# Designing a minibinder against a DUF1697 protein

The target is a DUF1697 domain-containing protein from Listeriaceae.

Target sequence: MKYIIFLRAINVGGNRKIKMADLKEAFHSEGYPNITTYIQSGNVIAEREETNHEAIQQEVEALIKKHFDFDVPAVAFNLSEYEEVLKRNPFDEEKVMVHFLDRVPEEAAINNLGQLSQDDRDKSVLVGRFLFISLKAGVSDSLYSNKFVEKVLQVKATARNWNTVLKMAEKVNIK

Starting binder sequence: QNFGMSEEEQISFAVREGNKEADKVLEEAFKEGLSLKELRKKLRAKIKEFAKKYVSEKDKKSFLDQLGYYLFGVEQ

Predicted starting complex, target first:
Amino acid sequence: MKYIIFLRAINVGGNRKIKMADLKEAFHSEGYPNITTYIQSGNVIAEREETNHEAIQQEVEALIKKHFDFDVPAVAFNLSEYEEVLKRNPFDEEKVMVHFLDRVPEEAAINNLGQLSQDDRDKSVLVGRFLFISLKAGVSDSLYSNKFVEKVLQVKATARNWNTVLKMAEKVNIK
Amino acid sequence: QNFGMSEEEQISFAVREGNKEADKVLEEAFKEGLSLKELRKKLRAKIKEFAKKYVSEKDKKSFLDQLGYYLFGVEQ
Repeated sequence: MKYIIFLRAINVGGNRKIKMADLKEAFHSEGYPNITTYIQSGNVIAEREETNHEAIQQEVEALIKKHFDFDVPAVAFNLSEYEEVLKRNPFDEEKVMVHFLDRVPEEAAINNLGQLSQDDRDKSVLVGRFLFISLKAGVSDSLYSNKFVEKVLQVKATARNWNTVLKMAEKVNIK
Repeated sequence: QNFGMSEEEQISFAVREGNKEADKVLEEAFKEGLSLKELRKKLRAKIKEFAKKYVSEKDKKSFLDQLGYYLFGVEQ
């Protein structure tokens, strides 16, 4: 089956530099056929028979560590799961950021986020492994930084702007 | 300090240092149990203070946008 895979924070600010050709070669050497990437931010389309996204995430994290010596979290969605991000975005006219989560957070952490964000200017909606953020004043004024989200929800997370989410959907013929 | 750095390198350095300051504010806020309103106010003040000290007026918008994306862990 096909997976959409997001790698956290490669090629950001001159850190964790990975050439896309080297990334594709690393995947090929580990038995992944037909690797596609979009831009340099670790947006990957891969094929694997494994059905468990956690196993895919662990395998990819190990692959990155083996070939590049970086500890890079990976978050993976099969096409059916990824289709849900498109269907469940509750915001239609605003700048939207999505935090993709490596697992469903515990209920206590979800409630904590709800309490912490109750009166916040920027709206947030959590659906399964997707945290949708509507940004009112731009990214610099948001409280939903990667570190904040990971600490409050007790998960690993990586963010993408909505344009990137749509581009990845196009590449796998969703919508 | 920006000795021998291009304008682009100066902004990148400022973004990395601004992220460290933001991280400190977040860690203190979680330790102290600050509300989101208090956290936002403290974070905004710290980033504004940092930008005033290290970033030229013409570069402030670019710096704030880049810092925001850096804090989200995404590249533009």

Every structure and outcome here comes from computer prediction, with nothing measured in a laboratory.

## Step 1

Q: Is changing binder glycine 73 to leucine favourable or unfavourable for binding?

A: Strongly unfavourable, the prediction says, so the starting design remains the incumbent. Gly73 sits in a loop, grazing target Ala9 and Val12. With leucine, the binder cannot be placed reliably. The loop may need glycine's small size or backbone freedom.

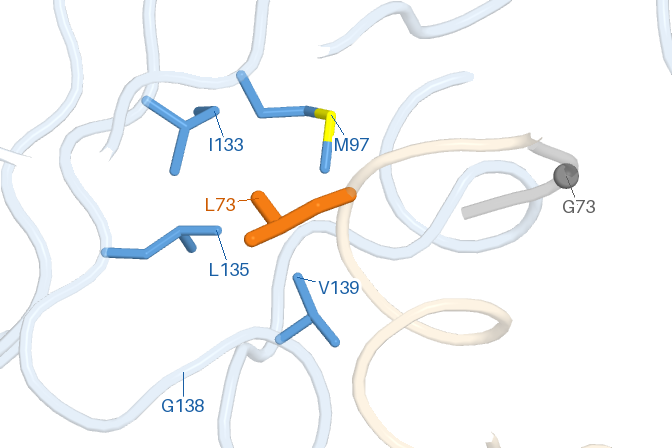
Glycine 73 to leucine, laid onto the earlier pose, with the old residue gray, the new orange, and target Met97, Leu135 and Val139 blue. These views use one predicted model apiece and draw its polar contacts as dashes; only those that persist from model to model count as bonds in the text.

## Step 2

Q: How would changing binder aspartate 65 to glutamate affect the interaction?

A: It is predicted to strengthen it, and this variant becomes the incumbent. In helix 3, Asp65 just brushes target Val139. Glutamate, longer with the same charge, also brushes Ser140, while binder Phe72 gains contact with target Leu135. The benefit may come indirectly, through better seating of that ring.

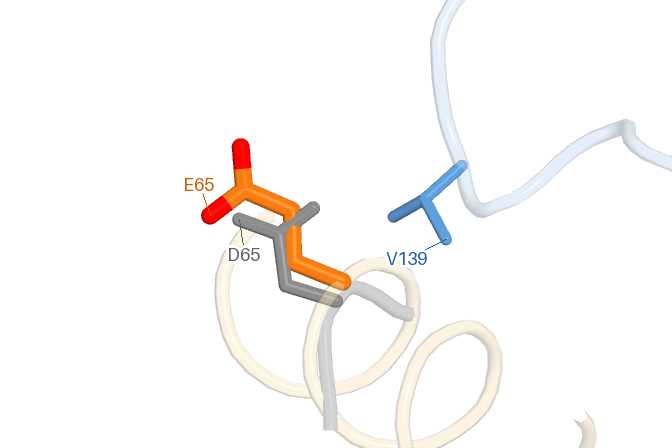
Aspartate 65 to glutamate, beside target Val139.

## Step 3

Q: Does changing binder valine 74 to glutamate make the association less stable?

A: Yes, far less stable in the prediction, so valine stays. From its loop, Val74 rests against target Met97 and Ala159. Glutamate yields no dependable complex, probably because burying a charge against these nonpolar residues is costly.

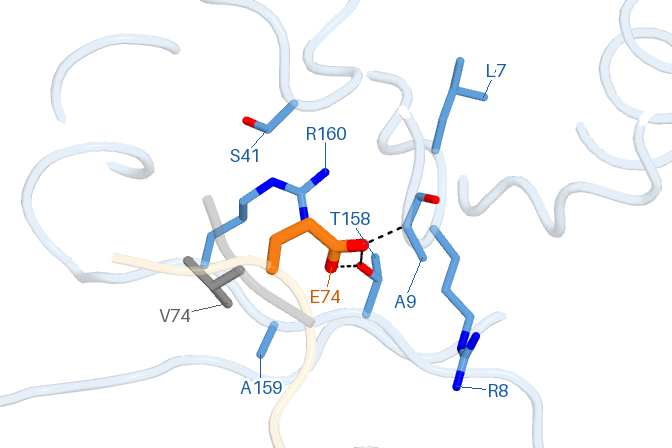
Valine 74 to glutamate, near target Thr158, Ala159 and Arg160.

## Step 4

Q: Is changing binder glutamate 75 to tyrosine favourable or unfavourable?

A: Very unfavourable for predicted binding, and the incumbent stands. Loop residue Glu75 lies against target Ser41 and hydrogen-bonds to its backbone. Tyrosine leaves the binder's placement uncertain, suggesting that a bulky ring suits this polar contact poorly.

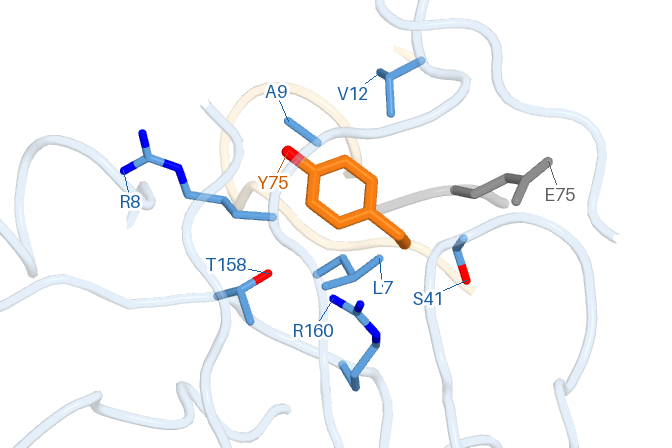
Glutamate 75 to tyrosine, near target Val12, Ser41 and Arg160.

## Step 5

Q: How would changing binder arginine 40 to isoleucine affect the interaction?

A: It is expected to weaken it greatly, so arginine stays. From helix 2, Arg40 forms salt bridges with target Asp120 and Asp122, hydrogen-bonds to the Asp141 backbone and leans on Leu143, despite the target's positive Arg121 nearby. Isoleucine cannot supply those polar bonds, which plausibly explains why no convincing complex emerges.

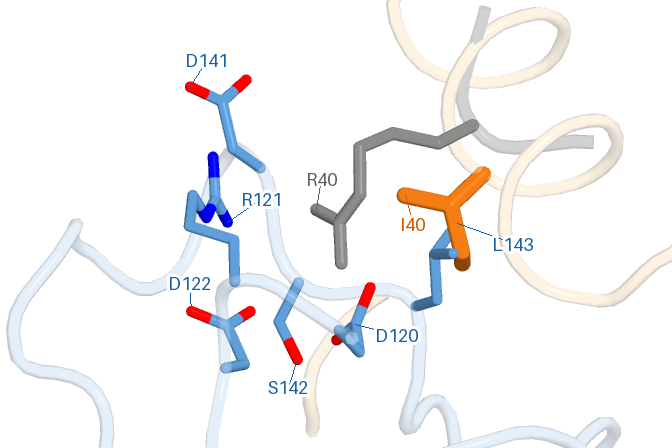
Arginine 40 to isoleucine, laid onto the earlier pose, near target Asp120, Asp122 and Leu143.

## Step 6

Q: Does changing binder phenylalanine 30 to glutamate make the association less stable?

A: Yes, computed stability falls sharply, and the change is dropped. Phe30, in helix 1, nestles against target Phe148, Lys151 and Val152. Glutamate might in principle pair with the lysine, but no reliable arrangement appears. This patch seems to want hydrophobic packing.

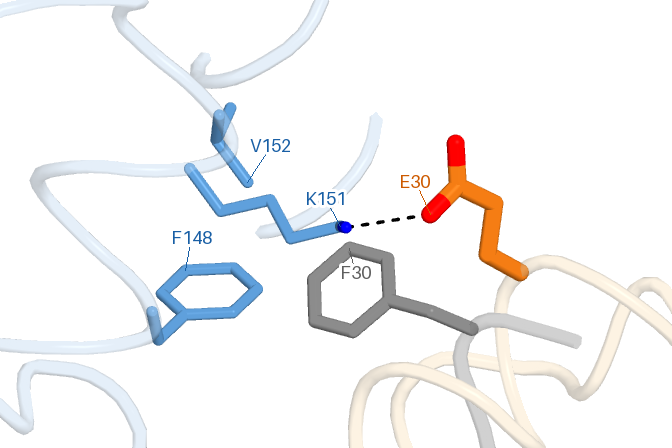
Phenylalanine 30 to glutamate, beside target Phe148, Lys151 and Val152.

## Step 7

Q: Is changing binder glutamate 75 to valine favourable or unfavourable?

A: Highly unfavourable for modelled binding, so glutamate remains. Valine still touches target Ser41 and adds Val12, but loses the hydrogen bond to the Ser41 backbone. Nonpolar contact apparently cannot replace a polar group here.

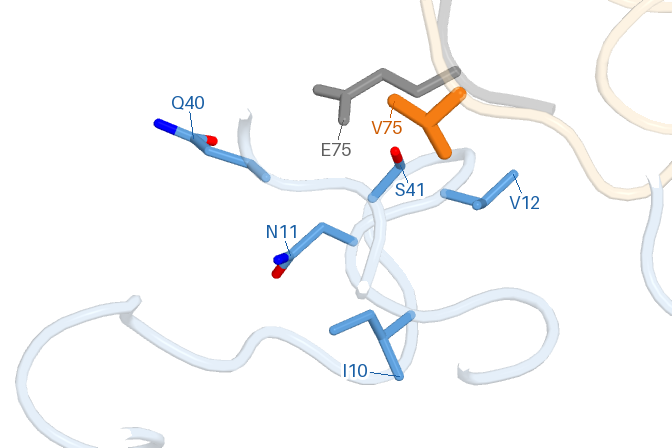
Glutamate 75 to valine, near target Val12 and Ser41.

## Step 8

Q: How would changing binder glycine 73 to aspartate affect the interaction?

A: It is predicted to weaken it, and glycine stays. Aspartate meets target Ala9 and Asn146, hydrogen-bonding to the latter. However, binder Tyr69 loses target Met97, and binder Phe72 loses target Leu135. Taken with leucine's result, this suggests that a side chain here disturbs neighbouring packing.

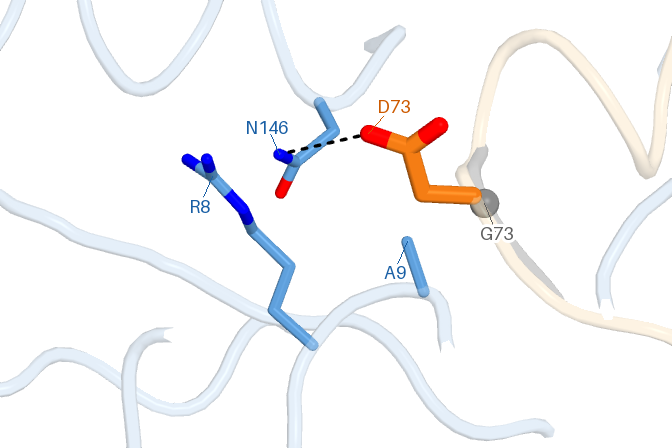
Glycine 73 to aspartate, near target Arg8, Ala9 and Asn146.

## Step 9

Q: Does changing binder arginine 40 to glutamate make the association less stable?

A: Yes, much less stable as modelled, so the incumbent holds. A negative charge replaces the positive partner of target Asp120 and Asp122, and the binder finds no clear placement. Lost salt bridges and added repulsion are the likely causes.

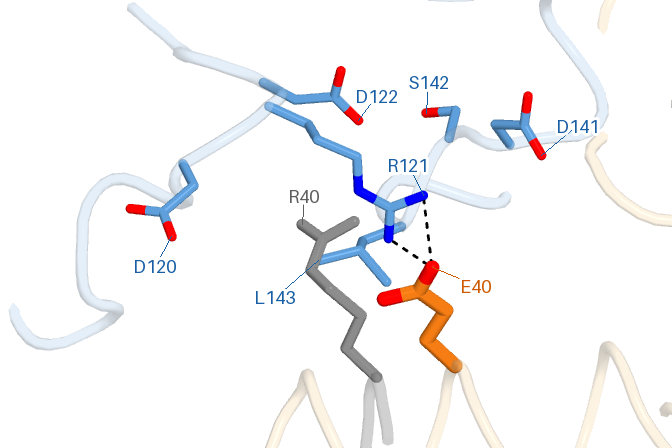
Arginine 40 to glutamate, near target Asp120, Asp122 and Asp141.

## Step 10

Q: Is changing binder phenylalanine 30 to glycine favourable or unfavourable?

A: Severely unfavourable for predicted binding, and phenylalanine is kept. Glycine leaves nothing to cover target Phe148, Lys151 and Val152, and may loosen helix 1. The complex becomes uncertain, as with glutamate, pointing to the missing ring as the shared cause.

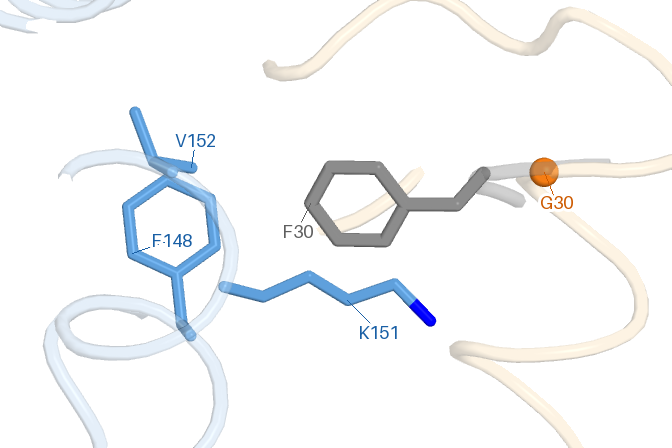
Phenylalanine 30 to glycine, laid onto the earlier pose, beside target Phe148, Lys151 and Val152.

## Step 11

Q: How would changing binder tyrosine 70 to isoleucine affect the interaction?

A: The computed interaction weakens greatly, so tyrosine stays. Tyr70, in helix 3, rests on target Val12, whereas isoleucine gives no trustworthy complex. That contact alone hardly explains so large a loss, though the ring's reach or its hydroxyl may matter.

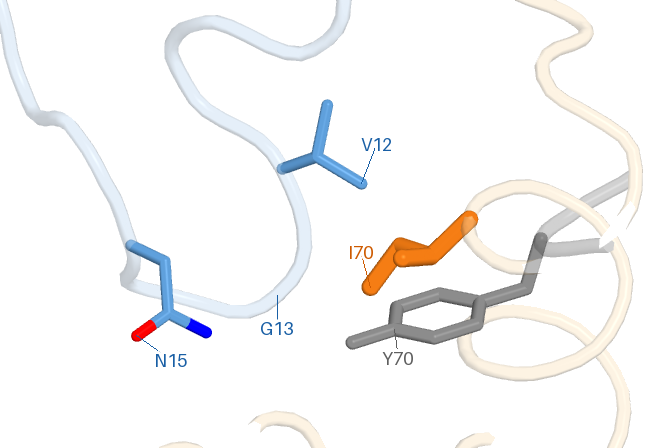
Tyrosine 70 to isoleucine, near target Val12, Gly13 and Asn15.

## Step 12

Q: Does changing binder arginine 40 to tyrosine make the association less stable?

A: Yes, predicted stability drops steeply, and arginine remains. Tyrosine is large and can hydrogen-bond, but cannot form salt bridges with target Asp120 and Asp122. The binder's position is left unresolved, so bulk seems no substitute for charge.

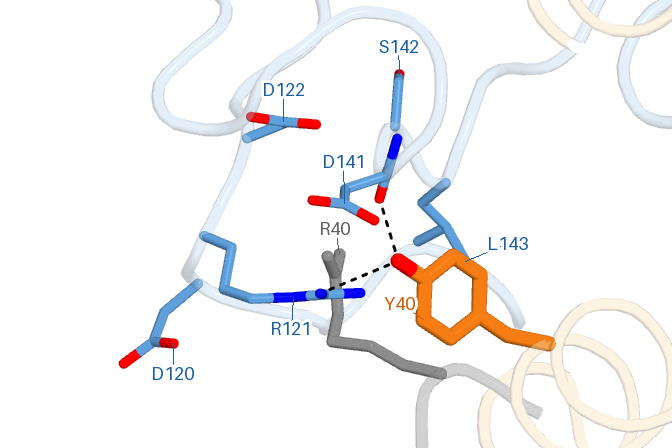
Arginine 40 to tyrosine, near target Asp120, Asp122 and Leu143.

## Step 13

Q: Is changing binder leucine 36 to methionine favourable or unfavourable?

A: Favourable for predicted binding, giving a new incumbent. Leu36, in helix 2, sits against target Leu116, Ser117, Leu143 and Phe148. Methionine keeps these and also reaches Asp120 and Tyr144. Its longer, flexible side chain probably fills this largely hydrophobic site more fully.

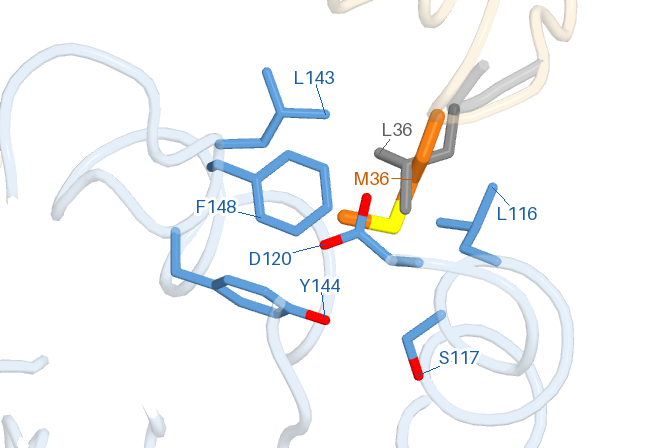
Leucine 36 to methionine, among target Leu116, Leu143, Tyr144 and Phe148.

## Step 14

Q: How would changing binder phenylalanine 72 to methionine affect the interaction?

A: It is expected to weaken it severely, so phenylalanine stays. From helix 3, Phe72 fits among target Met97, His99, Val139, Ser142 and Tyr144. Methionine touches only Met97, Leu135 and Tyr144. This pocket appears to need a broad, flat ring.

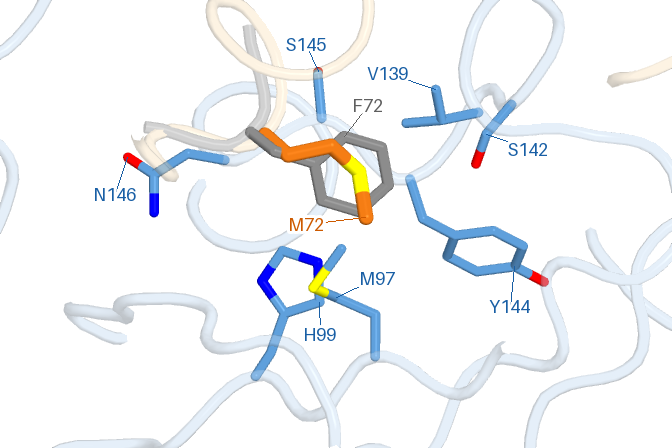
Phenylalanine 72 to methionine, among target Met97, His99, Val139 and Tyr144.

## Step 15

Q: Does changing binder leucine 39 to histidine make the association less stable?

A: No, the modelled association becomes more stable, and His39 joins the incumbent. At this helix 2 position, both side chains lie against target Leu143 and Phe148, so the contacts do not explain the gain. Histidine's ring might sit better beside Phe148.

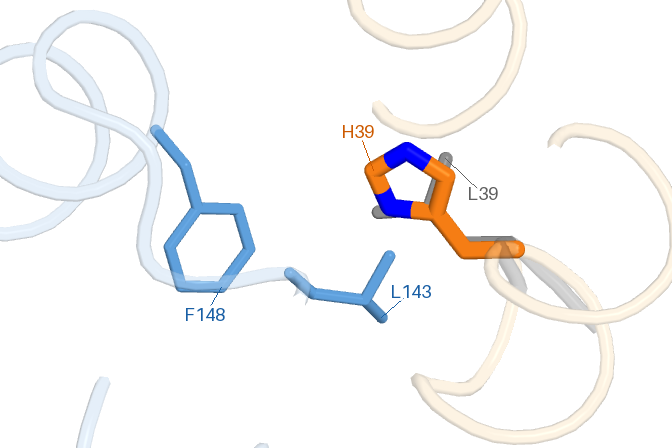
Leucine 39 to histidine, beside target Leu143 and Phe148.

## Step 16

Q: Is changing binder arginine 40 to aspartate favourable or unfavourable?

A: Strongly unfavourable for computed binding, and the incumbent stands. Aspartate keeps only target Leu143, losing the salt bridges, the Asp141 hydrogen bond and packing against Arg121. The binder shifts: its Asn19 hydrogen-bonds to target Lys147, and its Leu26 meets target Lys151. Binder Met36 trades packing against target Leu116 and Asp120 for a backbone hydrogen bond with Leu116. As with the other replacements, losing the long, positive side chain seems decisive.

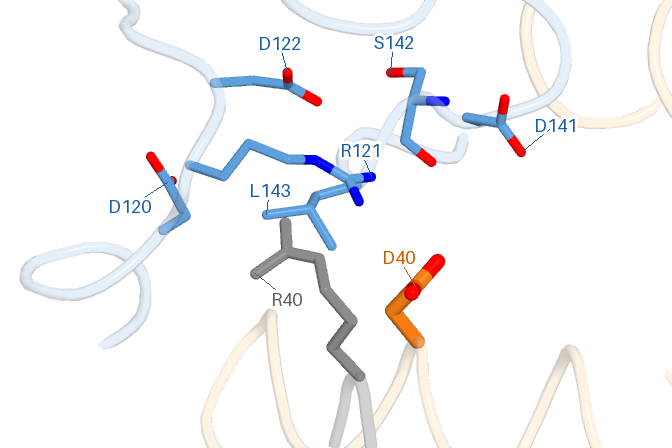
Arginine 40 to aspartate, near target Asp120, Asp122 and Leu143.

## Step 17

Q: How would changing binder glutamate 32 to lysine affect the interaction?

A: The prediction suggests little difference, and the change is not kept. Neither residue at this helix 1 position makes lasting contact with the target, which probably explains why reversing the charge is tolerated.

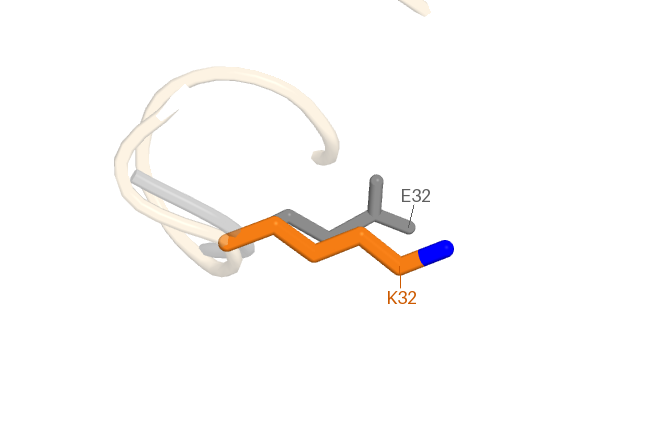
Glutamate 32 to lysine, with no target residue close enough to draw.

## Step 18

Q: Does changing binder glutamate 75 to asparagine make the association less stable?

A: No, predicted stability is about the same, and glutamate stays. In the incumbent, Glu75 now rests against target Val12. Asparagine instead hydrogen-bonds to target Ser41 and the Asn11 backbone. Set beside tyrosine and valine, this suggests that a modestly sized polar group matters more than charge.

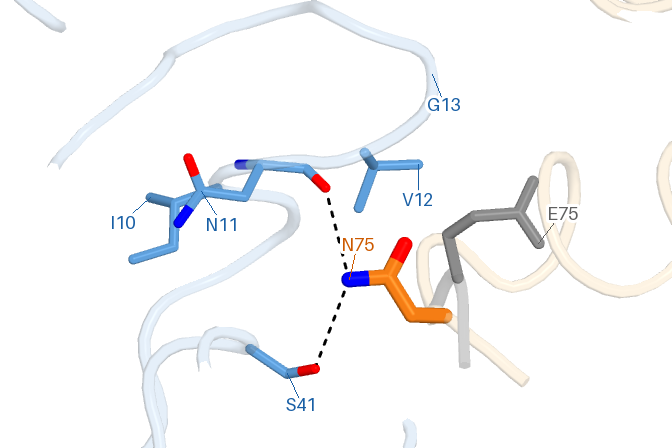
Glutamate 75 to asparagine, near target Asn11, Val12 and Ser41.

## The resulting design

The best design carries aspartate 65 to glutamate, leucine 36 to methionine and leucine 39 to histidine. It is predicted to bind far better than the start, with a confidently modelled interface.

Final binder sequence: QNFGMSEEEQISFAVREGNKEADKVLEEAFKEGLSMKEHRKKLRAKIKEFAKKYVSEKDKKSFLEQLGYYLFGVEQ

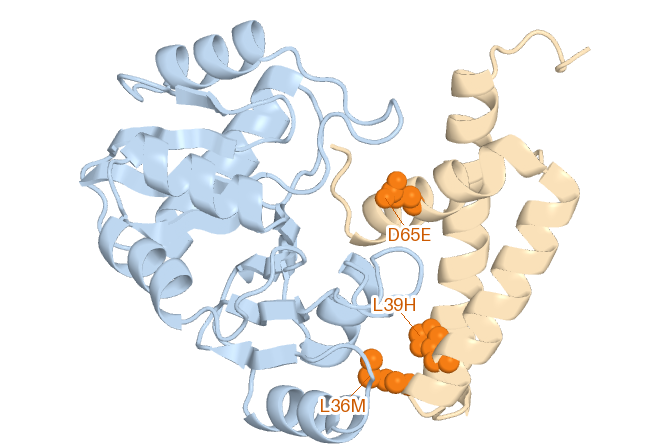
The whole final complex, with the target pale blue, the binder pale orange and the changed side chains as orange spheres.

## What this target wants

The predictions favour hydrophobic and ring-shaped side chains around target Leu143 and Phe148, supplied by binder Phe30, Met36 and His39. Beside that patch, they favour binder Arg40 facing target Asp120 and Asp122. Binder Asp23, Glu27 and Arg44 add salt bridges to target Lys147, Lys151 and Asp141 respectively, though no step tests them.

In binder helix 3, the predictions favour glutamate at 65 and aromatic rings at 70 and 72. Tyr70 covers target Val12 and Gly13 and hydrogen-bonds to Asn15, while Phe72 fills the pocket around target Met97 and Tyr144. The binder's following loop does best with glycine at 73, nonpolar valine at 74, and glutamate or asparagine at 75.

For predicted binding, the things to avoid are replacing binder Arg40, removing the rings at 30, 70 or 72, adding a side chain at 73, placing a negative charge at 74, and putting valine or tyrosine at 75.